# Fitting a minibinder to a Dickeya DUF1176 protein

A lone phenylalanine, among leucines and charged side chains, marks this site on a DUF1176 domain-containing protein from Dickeya. All structures and binding effects described here are computed, not measured.

Target sequence: MQFTKNLFFGVALALLSGSALAAEAKILGYPVPVQKEFKDWQVTCNNLNTCQLNNYADRFSYLYVILKRDAGASGKISLSILLKPDQQVVYLDGVPFPLDAADWQMDSEPDGDGKFYRHTTRLEVIQRFIQAARNAQQLTLMEPPVAQDEADGAMMSLSGLSAALLLADERQGRLKNRSALLNIGEGEVSQVP

Starting binder, 86 residues: SEEESEAAKAFKGVDLEEIIDFLQFLVEDEIESEELREILLEMLDDIREELEAVGDDEEKREKIRAALVKILIIIQAIVEEQKAAQ

Predicted structure:
């Protein structure tokens, strides 16, 4: 495809304009909070570049997934899912993803509709979830098919997760390294940069 | 290039429409020059149209992925130059 060669040359010529670069200087270098929705995922990054990816199902869903990562080389990562206390597995396109009690901590207080957030900071668990979820269309609380009268609060679309992961990684300067959320779990070596 | 190879890992296996959506947001949010924004957004629109035209042709889809990697590198170079001019 020759389209990209012409694209590169056109952009390179525009970059040689010194006056355009000077006009843009005052915006550079200051962190600005971002909020962006990619289909069913919302990304928010605050003025410390702590990024949070939320899946909010449409309408009256009380099934939430939250992925959070602090900025920096030692930035902490956590995954949280709002679930009934007896939920022990979720399904990603019908593939079971167990919520082993050894890996997850449940909040002591409910957060609505009799549900409690479950939290994990276990990197291996988060890696497996991200890899499975980015390749899946739906998360469900039971094996598909989900009956229409059971669908409310029992299923969510995962569409847009990869774009959301890309944005969070870009904001945190991780897009091209092994600590990137999108590449988390790739390879068996240390994930420290 | 090594930079291109590392960027390609970020997009490997990612849905092409999600890559385009991500790059479009980067251009809109991080490119300060209106002229450069318009050029880059038009390029991304053209690629989205090409993606629709190629359908399931894996070879052409991978050429599109490679083009999107190069656009990411261009965006990042522009952003670095903007930061240096501050």
């Amino acid at each position: 495809m020759q389209f990209t060669k012409n694209l590169f040359f056109g952009v390179a010529l525009a970059l040689l304009s010194g006056s355009a670069l000077a006009a843009e200087a005052k915006i550079l270098g200051y962190p600005v909070p971002v909020q962006k929705e990619f289909k069913d995922w919302q990304v928010t990054c605050n003025n410390l570049n702590t990024c949070q990816l939320n899946n909010y199902a449409d309408r009256f869903s009380y099934l939430y997934v939250i992925l959070k990562r602090d900025a920096g080389a030692s930035g902490k990562i956590s995954l949280s899912i709002l679930l009934k206390p007896d939920q022990q597995v979720v399904y990603l396109d019908g593939v079971p993803f167990p919520l082993d009690a050894a890996d997850w901590q449940m909040d002591s207080e409910p957060d609505g509709d009799g549900k409690f957030y479950r939290h994990t900071t276990r990197l291996e668990v988060i890696q497996r979830f991200i890899q499975a979820a980015r390749n899946a269309q739906q998360l469900t609380l039971m094996e598909p098919p989900v009956a229409q009268d059971e669908a409310d609060g029992a299923m969510m679309s995962l569409s847009g997760l990869s774009a959301a992961l890309l944005l969070a990684d870009e904001r945190q300067g991780r897009l091209k390294n092994r600590s990137a959320l999108l590449n988390i779990g790739e390879g068996e070596v240390s994930q420290v940069p | 290039s090594e930079e291109e190879s590392e960027a390609a890992k970020a997009f490997k296996g990612v849905d092409l429409e999600e890559i385009i959506d991500f790059l479009q947001f980067l251009v809109e949010d991080e490119i300060e020059s209106e002229e450069l924004r318009e050029i880059l957004l038009e390029m991304l629109d053209d690629i989205r149209e090409e993606l629709e035209a190629v359908g399931d042709d894996e070879e052409k889809r991978e050429k599109i992925r490679a083009a999107l990697v190069k656009i990411l590198i261009i965006i990042q170079a522009i952003v670095e130059e903007q930061k240096a001019a501050q």

The binder's helix 2 lies across target F38 and the target helix running from L161 to R171, while its helix 1 meets a target loop at L175 and K176. Each trial mutates the parent sequence, the best binder so far. Residues belong to the binder unless marked as the target's.

## Helices 1 and 2 and the loop between them

Problem: What do E18->I and Q82->V do together?

Solution: Predicted binding is much weaker, and the binder cannot be placed reliably. E18, in helix 2, hydrogen-bonds to the backbone of target S162 and A163, which isoleucine's side chain cannot do. Q82, in helix 4, has no stable partner, so position 18 is the likelier cause.

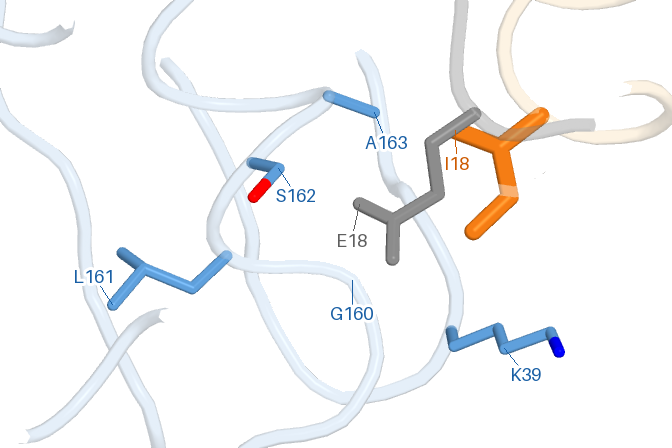
E18->I near target G160, S162 and A163, with the old side chain gray, the new one orange and target residues blue. Each close-up shows one of several predicted models, with close polar atoms joined by dashes; the description keeps to bonds found in a majority of the models.

Problem: How does A7->Y, in helix 1, fare?

Solution: It is predicted to be beneficial and joins the parent sequence. Alanine only grazes target K176, whereas tyrosine rests against target L175 and K176, probably covering more nonpolar surface. The binder shifts, and E30 gains a salt bridge to target R171, while F22 leaves target L175 and Q76 loses its hydrogen bond to target K176.

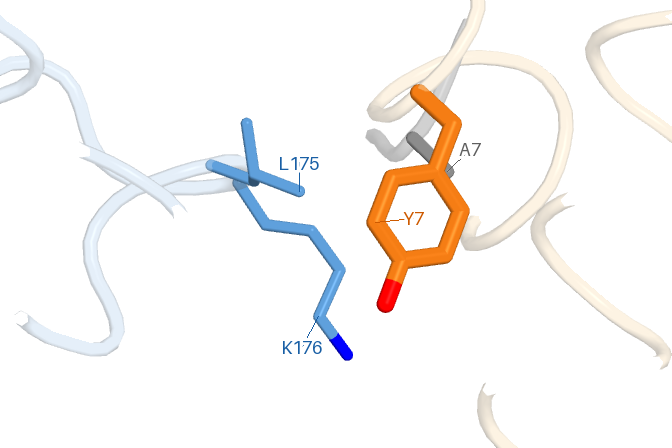
A7->Y beside target L175 and K176.

Problem: What follows from F11->Y and F22->Y?

Solution: The design is much less likely to bind, by the model, and has no dependable placement. Both phenylalanines touch target L166, and F22 also meets target L167 and E170. Burying a hydroxyl among leucines may be costly, though neither mutation is tested alone.

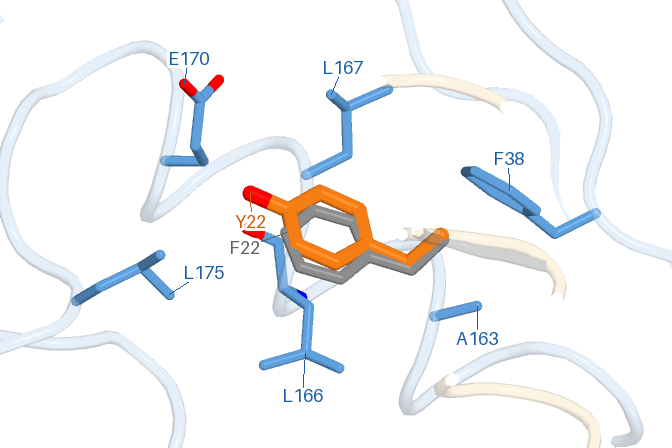
F22->Y, overlaid on the parent's pose, near target L166, L167 and E170.

Problem: What is the effect of F25->H, in helix 2?

Solution: Predicted binding is far weaker. Phenylalanine spans target V34, K36, F38 and L167. Histidine loses the V34 contact, and E30's bridge to target R171 also disappears. The smaller, more polar ring seems to cover this patch poorly.

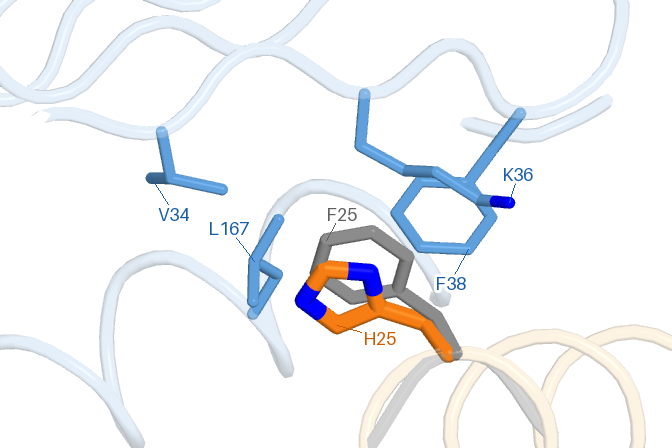
F25->H near target V34, K36, F38 and L167, with the parent overlaid on the new pose.

Problem: How does the model judge V14->E, in the loop, with E17->Q, in helix 2?

Solution: The pair is predicted to be strongly deleterious. Valine's light contacts give way to a salt bridge with target R134 and a hydrogen bond to target S162, while position 17 still just brushes target K39. These apparent gains do not explain the result, although stripping water from a charge beside target L182 could be costly.

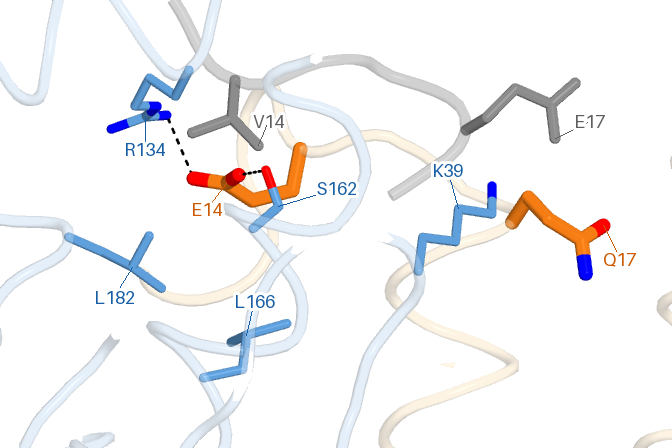
V14->E and E17->Q with target K39, R134, S162 and L182.

Problem: What happens with F22->K, in the middle of helix 2?

Solution: Binding becomes much less likely, by the model, which finds no convincing arrangement. A flexible, charged chain replaces the ring lying against target L166, L167 and E170. Any attraction to that glutamate apparently cannot repay the lost hydrophobic packing.

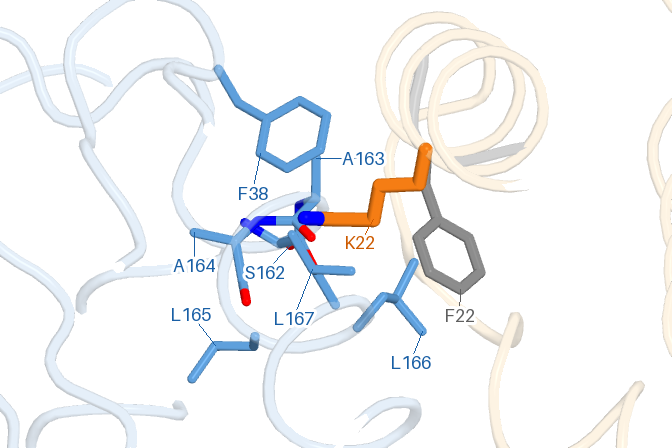
F22->K, overlaid on the parent's pose, near target F38, L166 and L167.

Problem: What comes of E6->P with F25->T?

Solution: Predicted binding is much weaker. Position 6 keeps touching target K176, but threonine, like histidine, fails to reach target V34. Proline may also strain helix 1, so either mutation could be responsible.

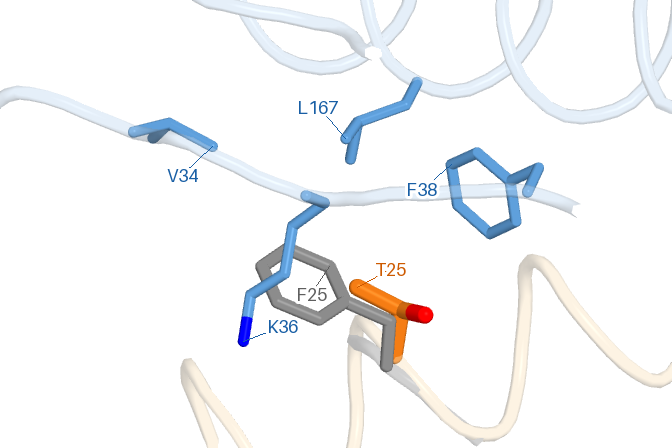
F25->T beside target V34, K36, F38 and L167.

## The target's leucines and their polar neighbors

Problem: How does A10->M, in helix 1, fare with E32->F, in the loop after helix 2?

Solution: Predicted binding is weaker. Methionine settles against target L166 and L175, which alanine only skims, but phenylalanine gives up E32's salt bridge to target K26 and finds no lasting partner. The binder moves, and E30 separates from target R171. Lost charge pairs may outweigh the added packing.

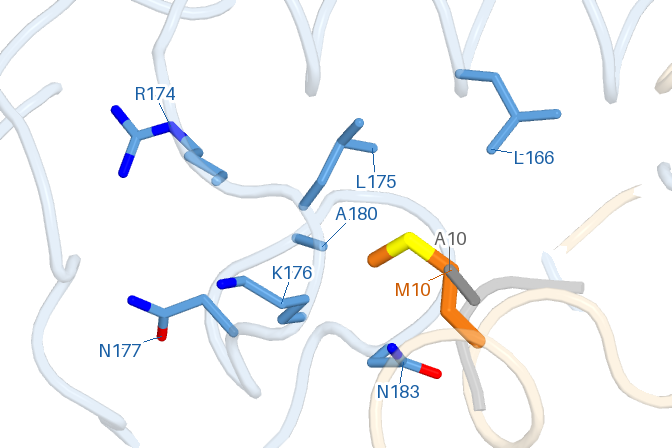
A10->M near target L166, L175 and K176.

Problem: What if A10->M comes with L26->H, in helix 2?

Solution: This combination is predicted to be strongly deleterious. Methionine meets target L175, and histidine keeps leucine's contact with target E170. The shifted binder even gains salt bridges elsewhere, so the contacts leave the outcome unexplained.

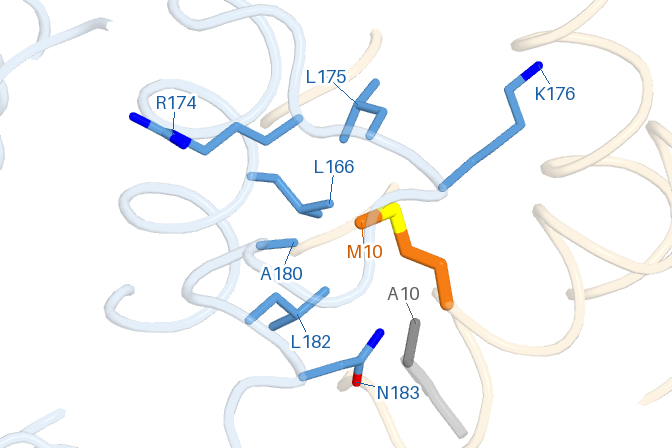
A10->M near target L166, L175 and L182.

Problem: What does E18->T do alone?

Solution: It makes predicted binding far weaker. Threonine touches only target A163, and the hydrogen bonds to the target backbone vanish. Backbone NH groups at the start of a helix suit a carboxylate, which probably explains the loss. New salt bridges from D15 and D21 in the shifted binder do not compensate.

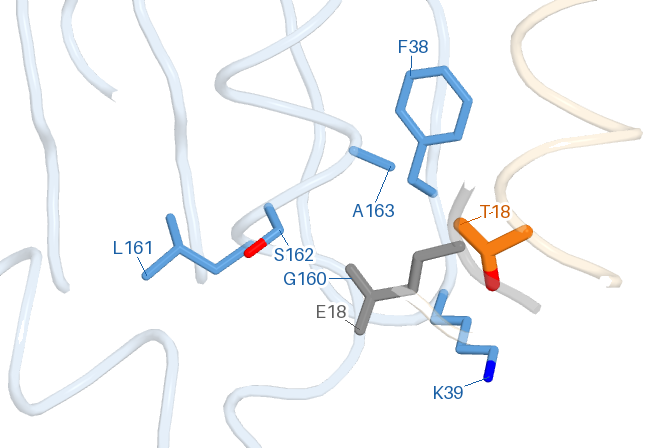
E18->T beside target G160, S162 and A163.

Problem: What results from Y7->D with E32->Q?

Solution: The design is less likely to bind, by the model. Aspartate forms a salt bridge with target K176 but abandons target L175, and glutamine loses the bridge to target K26. Either loss might outweigh the new charge pair.

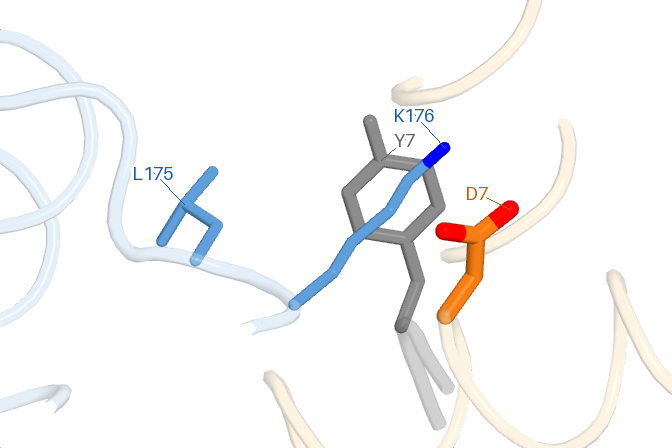
Y7->D beside target L175 and K176.

Problem: How does F22->M compare with the parent sequence?

Solution: Its predicted binding is much weaker. Methionine retains target L166 and L167 and exchanges target E170 for F38, but the binder shifts and F25 loses target F38. Hydrophobicity alone seems insufficient, and phenylalanine's flat, rigid shape may matter too.

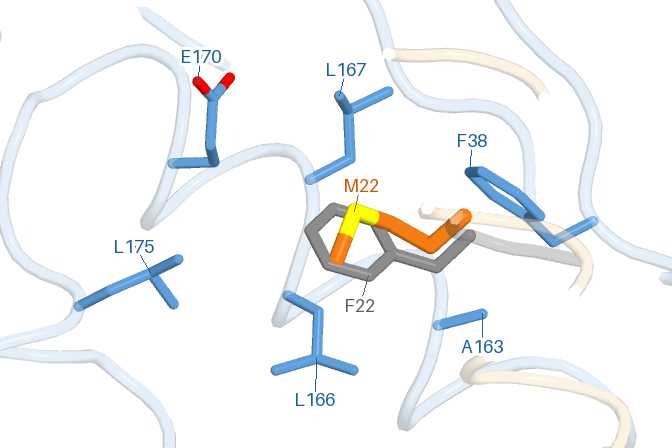
F22->M among target F38, L166, L167 and E170.

## The target's strand and the flanking loops

Problem: What do F25->H and L26->P do side by side?

Solution: They are predicted to be deleterious. Histidine retains only target K36, and proline scarcely reaches target E170 in the repositioned complex. Reduced packing and a distorted helix 2 are plausible causes, but do not explain why the penalty is smaller than for F25->H alone.

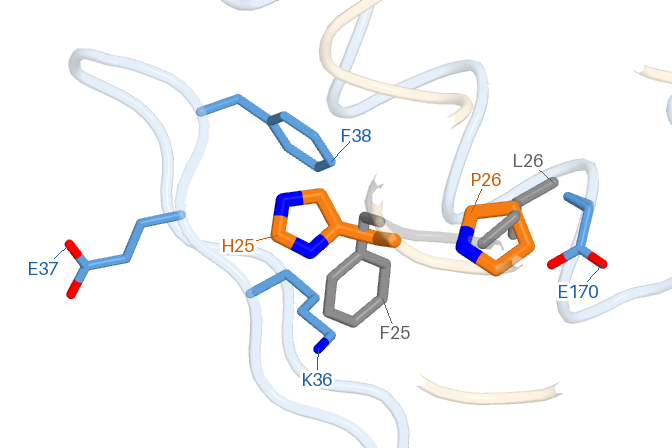
F25->H and L26->P near target K36, F38 and E170, with the parent overlaid on the new pose.

Problem: What about E6->A with Q76->D, in helix 4?

Solution: The pair is predicted to be neutral and is not kept. Alanine still touches target K176, and aspartate trades a faint contact with target E170 for a salt bridge to that lysine. Meanwhile E30 loses target R171 and L72 loses target L175, so gains and losses may cancel.

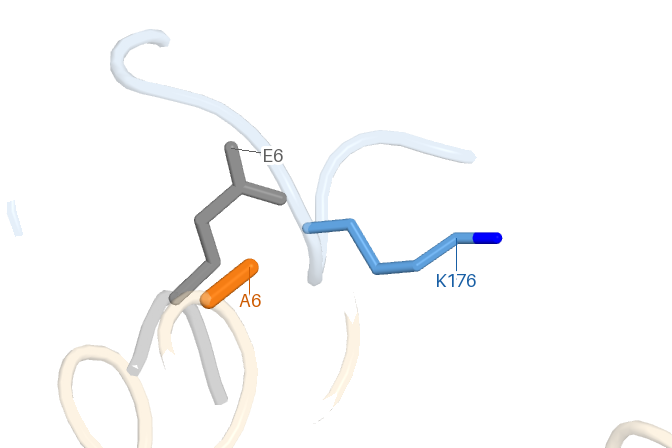
E6->A beside target K176.

Problem: How does F25->H fare with E32->M?

Solution: Predicted binding is weaker. Histidine touches only target F38, and methionine cannot replace the salt bridge to target K26. Both mutations remove contacts, so it is again unclear why F25->H alone fares worse.

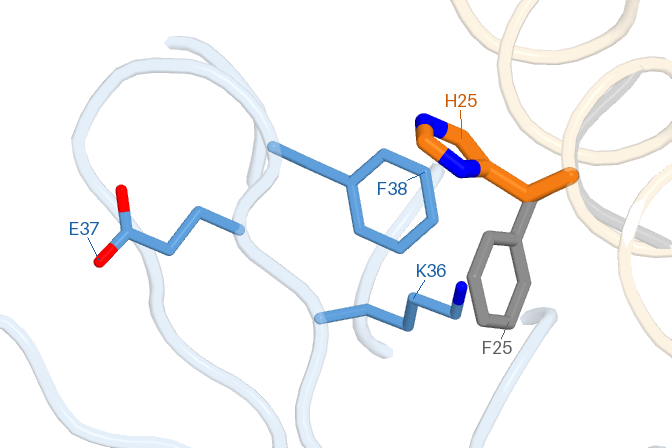
F25->H near target K36 and F38, with the parent overlaid on the new pose.

Problem: What happens when E6->A accompanies A10->V?

Solution: Predicted binding is stronger, and both mutations enter the parent sequence. Position 6 stays against target K176, while valine firms up alanine's glancing contact with target L175. A compact hydrophobic group plausibly fits here, but the binder also shifts, and no trial isolates valine's contribution.

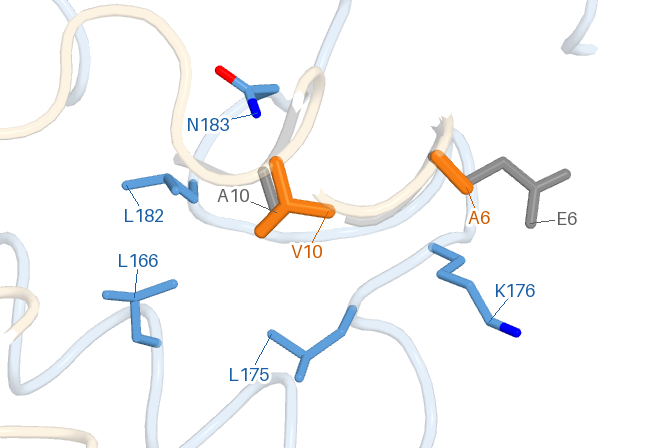
A10->V and E6->A near target L166, L175 and K176, with the previous parent overlaid on the new pose.

Problem: What is the outcome of V14->Y with F25->M?

Solution: The design is far less likely to bind, by the model. Tyrosine keeps valine's contact with target L182, hydrogen-bonds to its backbone and reaches target R134 and S162. However, methionine loses target V34, and the displaced binder's D21 leaves target F38. Losing the F25 ring may dominate, though tyrosine's bulk could contribute.

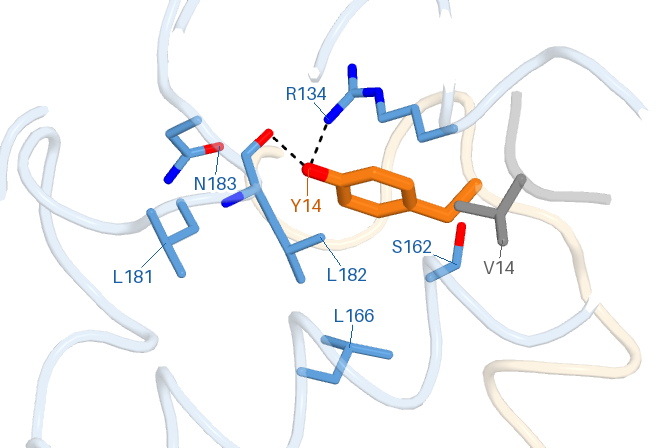
V14->Y among target R134, S162 and L182.

Problem: What do E18->D and E30->K, at opposite ends of helix 2, do together?

Solution: They are predicted to be beneficial, and both are kept. Aspartate preserves the hydrogen bonds to the backbone of target S162 and A163, drops one to target G160 and adds a salt bridge to target K39. Lysine turns a like-charge encounter with target E170 into a salt bridge. Better charge matching at either end may outweigh D29's lost bridge to target R171 as the binder shifts.

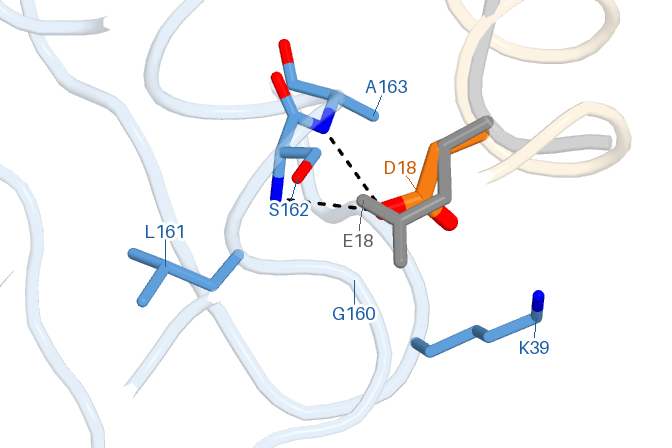
E18->D beside target K39, G160, S162 and A163.

## The whole interface

The best design carries E6->A, A7->Y, A10->V, E18->D and E30->K. Its predicted binding is much stronger than the starting binder's, and its interface is modelled with confidence.

Final sequence: SEEESAYAKVFKGVDLEDIIDFLQFLVEDKIESEELREILLEMLDDIREELEAVGDDEEKREKIRAALVKILIIIQAIVEEQKAAQ

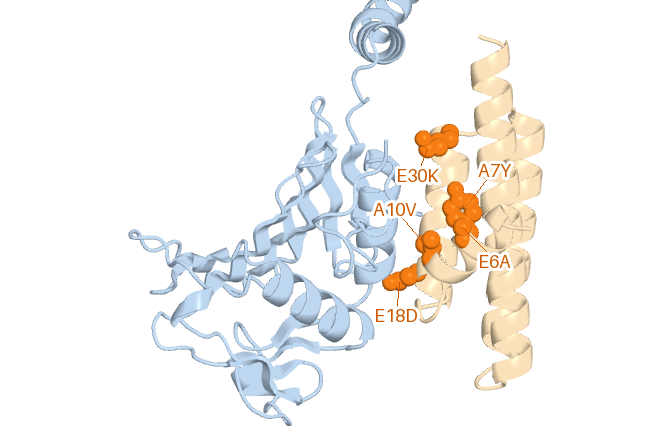
The final complex, with the target pale blue, the binder pale orange and side chains that differ from the start as orange spheres.

The predictions favor an interface centered on helix 2, with F22 against target L166 and L167, and F25 across target V34, K36 and F38. At position 18 they favor a carboxylate facing the backbone of target S162 and A163. On helix 1, an aromatic Y7 covers target L175 and K176. A compact V10 beside it and a positive K30 opposite target E170 also appear suitable, though both are tested only in pairs of mutations.

The predictions argue against replacing either central phenylalanine, even with methionine, or removing the acid at position 18. Paired mutations also suggest keeping a small hydrophobic residue at position 14 and an acid at position 32. In these models, extra salt bridges at the rim do not make up for losses at the center.